Mutating a minibinder against a Saliphagus universal stress protein

An arginine near the end of a helix marked this site on the target, a universal stress protein from Saliphagus. Beside it ran a strand with backbone available for pairing. The binder was a 64-residue miniprotein. Every structure here was computed, and every verdict on binding came from a prediction about the interface rather than a measurement.

Target sequence: MRILLAYDGSPAAETALGLAISRYGDDELVALYVAEVDPTTYDASAFGGGTDDVPDSDEAEAVLEEARERAVQEGYELETAVEQGSPSDVIAEYADEHGFDQIVMGTHGRQSISEVIVGSTAEQVVRNSPVPVLTVR

Starting binder: QPENTVKLTPAQADNTREPLAEGKVKVYKNLRTGQPVLIDGEFPEVENSPDFLPVVADNIRVVQ

That arginine, the target's Arg127, initially met binder residues Asn30, Arg32, Ser49, Asp51 and Phe52. The binder's third strand paired with target Val133, Thr135 and Arg137, while its first helix lay near target Met1, Arg23 and Tyr24. Each variant was made from the best binder so far, the incumbent, and compared with it.

The first variant combined I39Y, E42Q and F43W. Strand residue Ile39 grazed target Thr135, loop residue Glu42 grazed target Thr107 and Arg137, and Phe43 nestled against target Thr107, Ala122, Glu123 and Thr135. Binding was predicted to weaken greatly. No reliable pose emerged, perhaps because the larger rings crowded the interface.

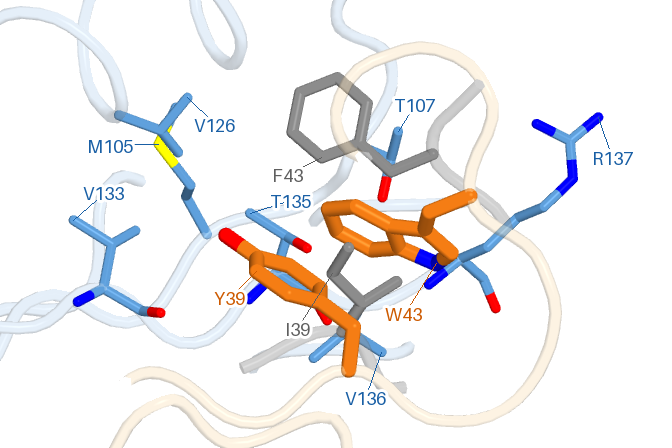
F43W and I39Y overlaid on the incumbent's pose, with old side chains gray, new ones orange and target residues, including Thr107 and Thr135, blue. In every panel, a dashed line is a polar contact in that particular model; the discussion ignores those that don't recur across predictions.

P2S, P10K and D14E changed the binder's opening loop and first helix. Neither proline had a lasting target contact, and Asp14 only brushed target Arg23. The prediction was for much weaker binding. The variant could not be placed with confidence, which such sparse contacts did not explain.

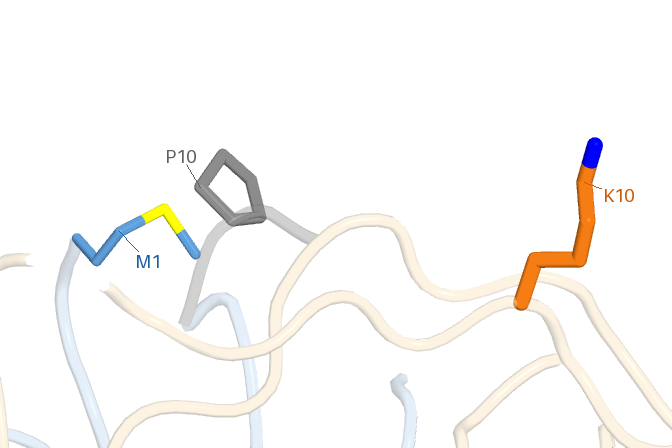
P10K laid onto the incumbent's pose near target Met1.

Next came A11P, P36A and E45V. In the helices, Ala11 had rested on target Met1 and Tyr24, and Glu45 on target Glu123. Strand residue Pro36 had lain against target Pro132 and paired with target Val133. Together the mutations were predicted to weaken binding sharply, leaving no dependable pose. Lost packing at any of these positions could have contributed.

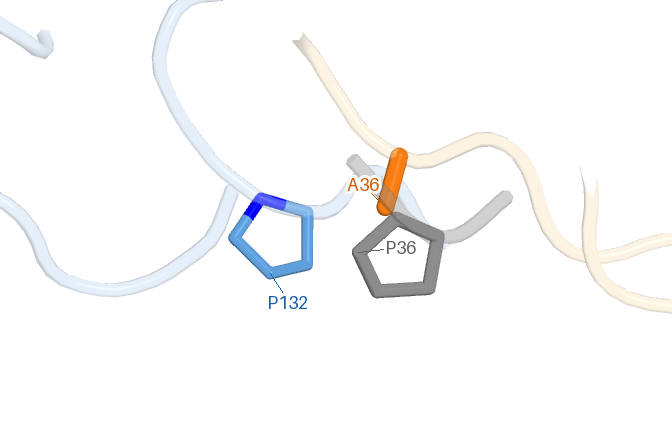
P36A beside target Pro132, in the incumbent's pose.

K26R alone altered a second-strand lysine with no steady partner on the target. Predicted binding fell steeply, and the binder's placement became uncertain. The contacts offered no reason why a swap that kept the charge should matter so much.

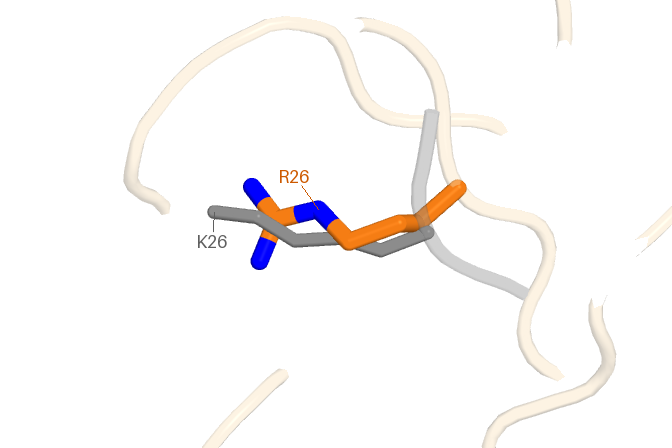
K26R on the incumbent's pose, with no target residue close enough to draw.

T9I, Q12N and R17A lay in and just before the first helix. Thr9 had touched target Met1, Gln12 had touched target Gln102 and Pro132, and Arg17 had leaned on target Arg23 and hydrogen-bonded to its backbone. This set was predicted to weaken binding. The binder adopted a different pose in which none of the new residues held a contact, possibly because the shorter side chains at 12 and 17 no longer anchored the helix.

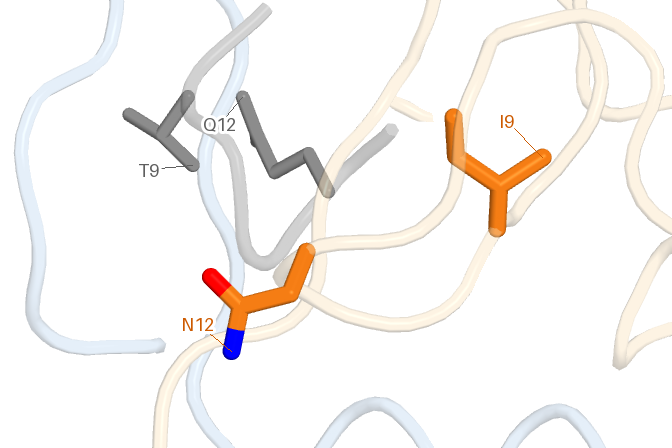
Q12N and T9I with the old binder laid onto the new pose, and no target residue near enough to draw.

Another variant carried V37I, E42P and F43Y. Strand residue Val37 had sat against target Val126, Glu42 had skimmed target Thr107 and Arg137, and Phe43 had occupied the patch around target Ala122. Modelled binding weakened greatly. Ile37 touched target Val126 and Val133, Pro42 met target Arg137, and Tyr43 lay on target Val118, Val126 and Thr135. The ring had left target Thr107, Ala122 and Glu123, suggesting that its added hydroxyl fitted poorly or that the proline redirected the loop.

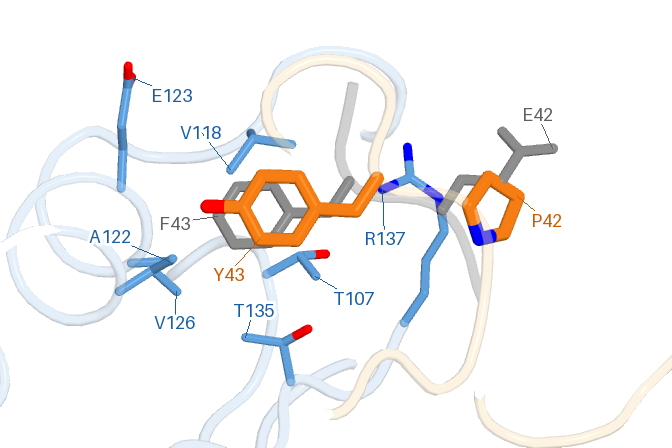
F43Y and E42P among target Thr107, Val118, Ala122, Val126, Thr135 and Arg137.

P36Y changed only the strand proline that faced target Pro132 and paired with target Val133. It was predicted to weaken binding severely, and no convincing pose remained. Tyrosine can offer the same backbone carbonyl, so proline's compact shape or rigidity was probably what mattered.

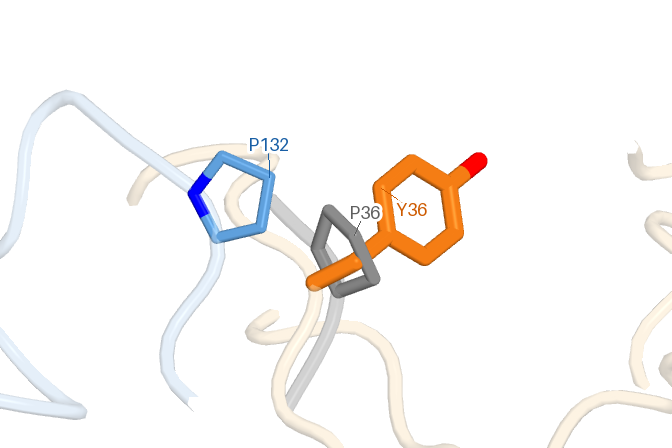
P36Y superimposed on the incumbent's pose next to target Pro132.

N30L, Q35N and V37L fell in the second and third strands. Asn30 had hydrogen-bonded to the target backbone at Val126 and Arg127, Gln35 had done so at target Pro130, and Val37 had touched target Val126. A large loss of binding was predicted, with no settled pose. Leucine's side chain cannot hydrogen-bond and asparagine is shorter than glutamine, so the links to the target backbone may have broken.

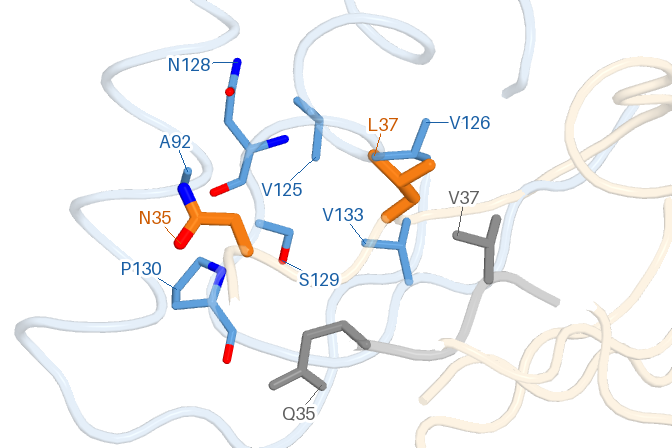
Q35N and V37L on the incumbent's pose near target Val126, Pro130 and Val133.

P36H, E42L and S49E replaced the proline against target Pro132, the glutamate grazing target Thr107 and Arg137, and a loop serine hydrogen-bonded to target Arg127. Binding was expected to be far weaker. The pose was unreliable, and losing Pro36 might have been enough, given the result for P36Y.

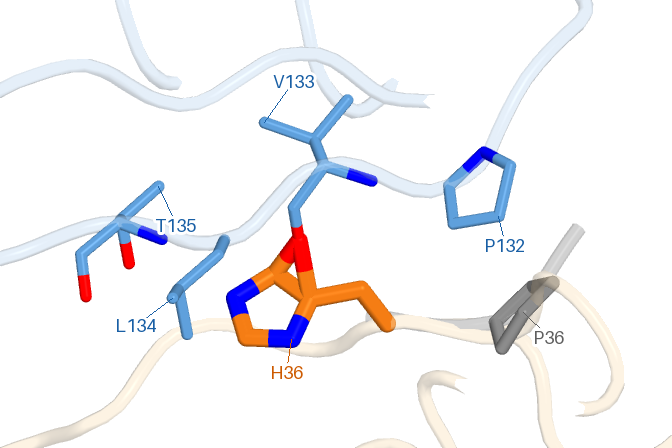
P36H with target Pro132, Val133, Leu134 and Thr135.

Q12K, E45R and F52W were tried together. Gln12 had contacted target Gln102 and Pro132, Glu45 target Glu123, and fourth-strand Phe52 target Val126 and Arg127. The combination weakened predicted binding. In a different pose, Lys12 had no steady partner, Trp52 lay on target Leu19 and Arg23, and Arg45 met target Arg23 and Tyr24 and formed a salt bridge with target Asp27. These contacts apparently did not make up for the original arrangement.

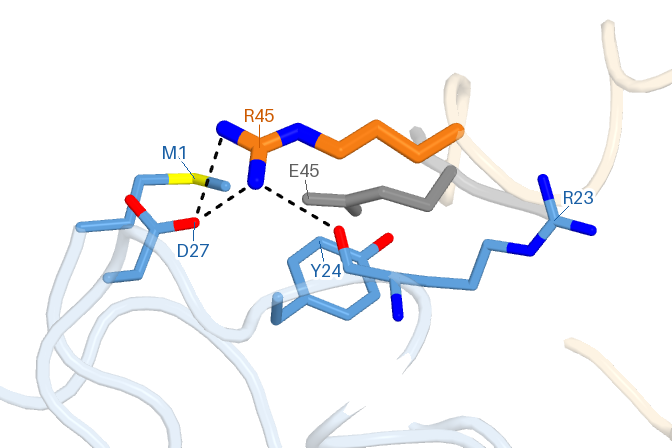
E45R near target Arg23, Tyr24 and Asp27, with the old binder laid onto the new pose.

P10Q, R17Q and E45R all lay in helices. Pro10 had no regular partner, Arg17 had held the backbone of target Arg23, and Glu45 had rested on target Glu123. The variant was predicted to bind much more weakly and had no trustworthy pose. Glutamine's shorter reach at position 17 was one possible cause.

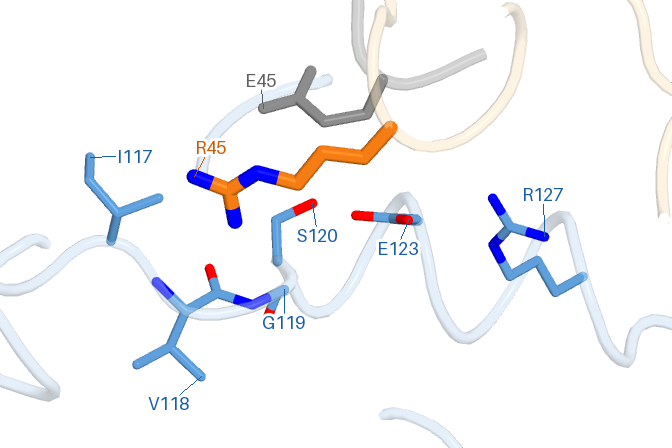
E45R on the incumbent's pose near target Ser120, Glu123 and Arg127.

R17S then changed only the helix arginine that lay against target Arg23. This was predicted to weaken binding greatly. No clear pose was found, and serine was plausibly too short to replace either the packing or the hydrogen bond. The starting design remained the incumbent.

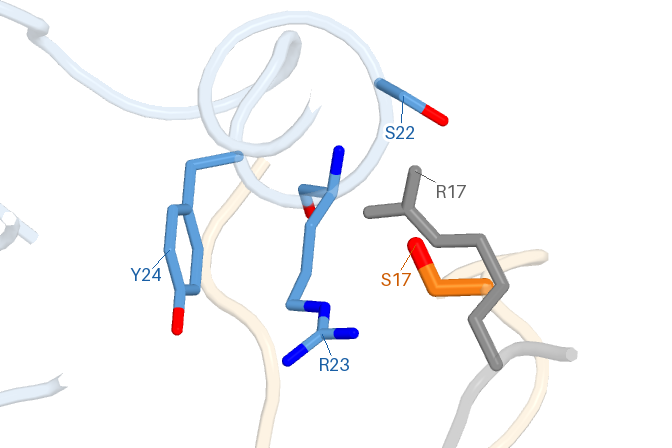
R17S overlaid on the incumbent's pose beside target Ser22, Arg23 and Tyr24.

F52I replaced the fourth-strand ring that lay against target Val126 and Arg127. It was predicted to strengthen binding, and the variant became the incumbent. Ile52 only grazed target Val126, but binder Val46 now settled against target Glu123 and Val126. Binder Ala11 lost its packing with target Met1, Glu45 its packing with target Glu123, and Arg32 its bond to the backbone of target Arg127. The smaller hydrophobic side chain may have made room for Val46 to approach.

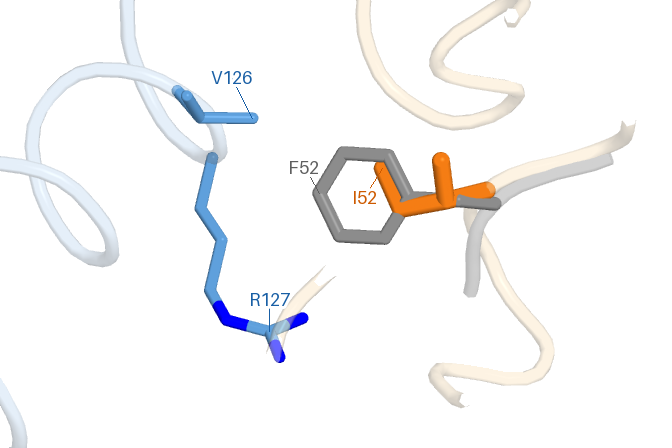
F52I beside target Val126 and Arg127.

A11I, P36A and L38K were added to that design. Ala11 had touched target Tyr24, and Pro36 target Pro132, while Leu38 had covered target Leu134 and paired with target Val133 and Thr135. Computed binding dropped sharply, with no credible pose. Besides the loss of the proline, placing a charge against a target leucine was a likely cost.

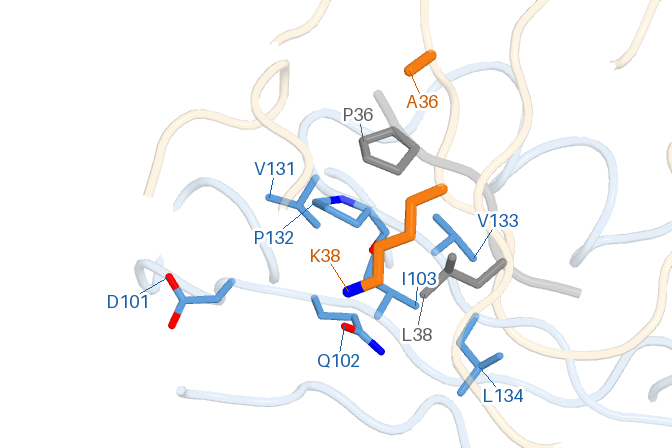
L38K and P36A on the incumbent's pose along target Pro132, Val133 and Leu134.

A11V, F43M and E45D followed. Ala11 had met target Tyr24, Phe43 had filled the patch around target Ala122, and the backbone of Glu45 had hydrogen-bonded to target Arg127. These mutations were predicted to weaken binding severely. The placement was uncertain, and flexible methionine may have been a poor substitute for a flat ring.

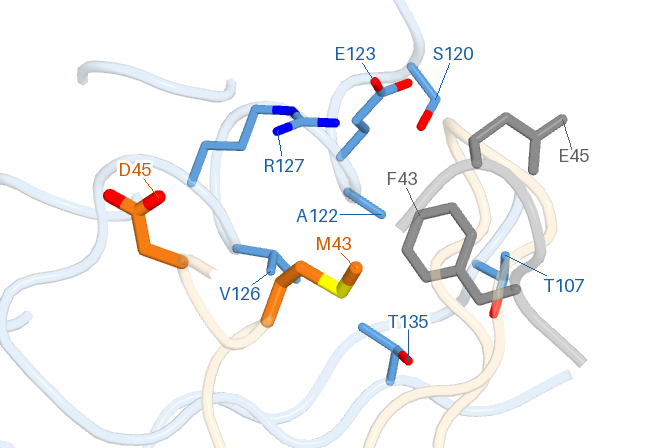
F43M and E45D on the incumbent's pose near target Thr107, Ala122, Glu123 and Arg127.

N30R, Q35Y and I39G altered the strands. Asn30 and Gln35 had bonded to the target backbone at Val126, Arg127 and Pro130, and Ile39 had brushed target Leu134 and Thr135. Much weaker binding was predicted, without a dependable pose. The bulkier residues may have disrupted those bonds, and glycine may have loosened the pairing strand.

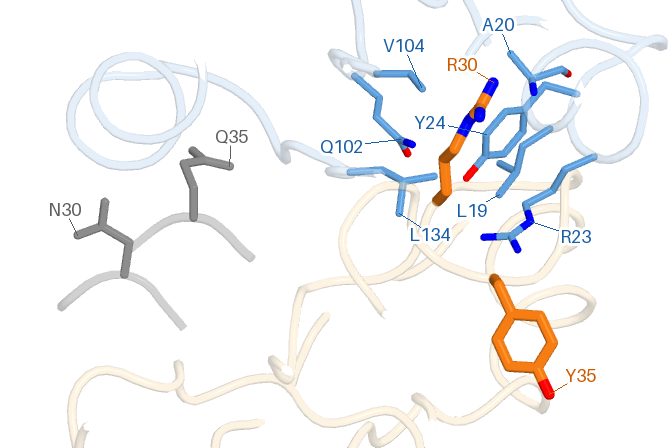
N30R and Q35Y laid onto the incumbent's pose, with target residues including Leu19, Arg23, Tyr24 and Leu134.

N15D, P19H and K24D changed the first helix and the loop after it. Asn15 had only brushed target Arg23, and binder Pro19 and Lys24 had no lasting contacts. Binding was predicted to strengthen greatly, and all three joined F52I in the incumbent. Asp15 and Asp24 formed salt bridges with target Arg23, and His19 hydrogen-bonded to target Arg23 and Tyr24. Asp15 also pressed against target Met1 and Tyr24, hydrogen-bonding to the latter. Nearby, binder Ala11 traded target Tyr24 for Met1, which binder Thr9 released, and Gln12 traded a bond with target Gln102 for one to the backbone of target Asp101 and packing against target Pro132. Surrounding the arginine with acids probably helped, as might removing a helix proline, but no mutation could be credited alone.

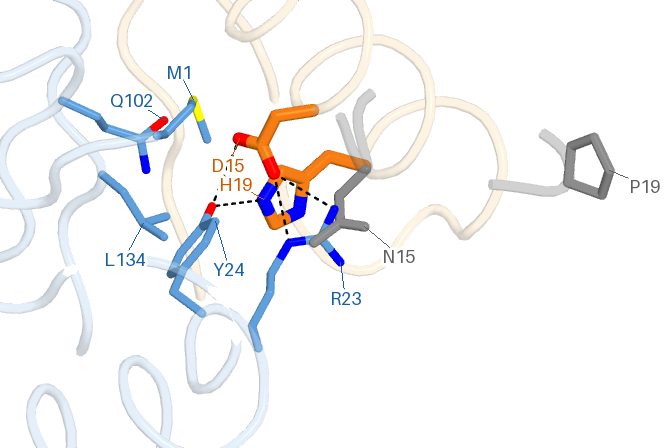
N15D and P19H near target Met1, Arg23 and Tyr24, with the old binder laid onto the new pose.

L8Y, F43L and E45R came next. First-strand Leu8 had skimmed target Pro132, Phe43 still sat in its patch around target Ala122, and Glu45 again touched target Glu123. The set was predicted to weaken binding greatly, and no firm pose emerged. Leucine may have filled the patch less well than phenylalanine, though the other mutations could also have been responsible.

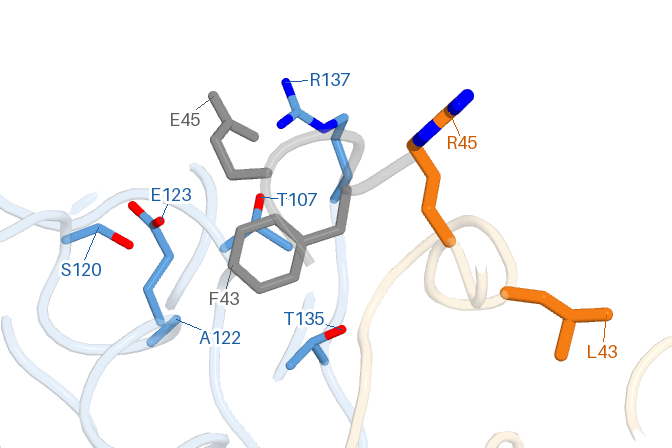
F43L and E45R on the incumbent's pose near target Thr107, Ala122, Glu123 and Thr135.

E18D, L38M and I39T spanned the first helix and third strand. Glu18 had formed a salt bridge with target Arg23, Leu38 had paired with the target strand and covered its Leu134, and Ile39 had grazed target Leu134 and Thr135. Predicted binding weakened, so the incumbent stood. Met38 kept the pairing and packing, and Thr39 hydrogen-bonded to target Thr135, but Asp18 scarcely reached target Arg23. Binder Asp40 shifted from target Leu19 to Val136 and exchanged its backbone pairing with target Arg137 for a side-chain bond. The lost salt bridge and shorter pairing may have outweighed the gains.

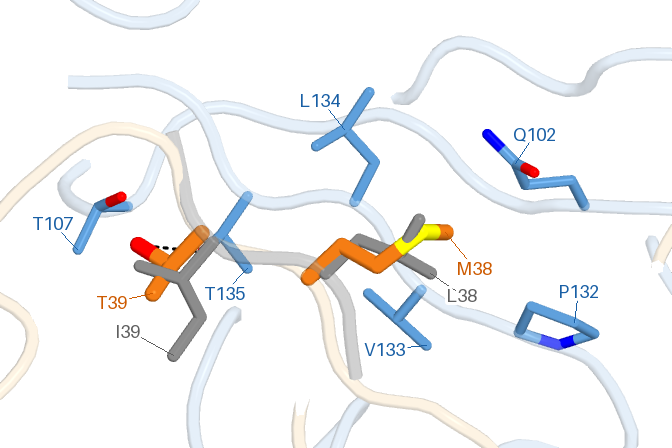
L38M and I39T along target Val133, Leu134 and Thr135.

The best design overall carried N15D, P19H, K24D and F52I, and was predicted to bind far more strongly than the start, with a confidently modelled interface.

Final binder: QPENTVKLTPAQADDTREHLAEGDVKVYKNLRTGQPVLIDGEFPEVENSPDILPVVADNIRVVQ

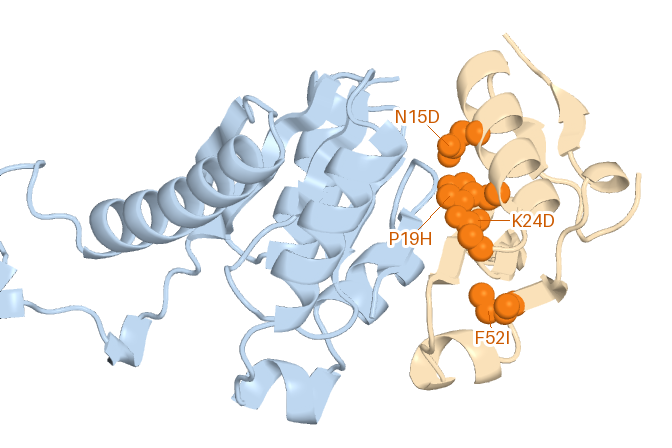
The whole final complex, with the target pale blue, the binder pale orange and side chains that differ from the start as orange spheres.

The predictions favored a binder that paired its backbone at positions 36, 38 and 40 with target Val133, Thr135 and Arg137, with proline at 36 and a hydrophobic side chain at 38. Around target Arg23 and Tyr24, they favored acids and hydrogen-bonding groups, supplied by binder Asp15, Glu18, His19, Glu22 and Asp24. Against the target helix bearing Ala122, Glu123 and Val126, they favored hydrophobic packing from binder Val37, Phe43 and Val46, with isoleucine preferred to phenylalanine at 52. The amides of binder Asn30 and Gln35 held the target backbone nearby.

As single mutations, P36Y, R17S and K26R were disfavored, although Lys26 had no steady contact and Arg17 was absent from the final interface. Replacing binder Phe43, Asn30 or Gln35, shortening Glu18 or putting a charge at 38 also looked worth avoiding, but those predictions came only from variants with several mutations.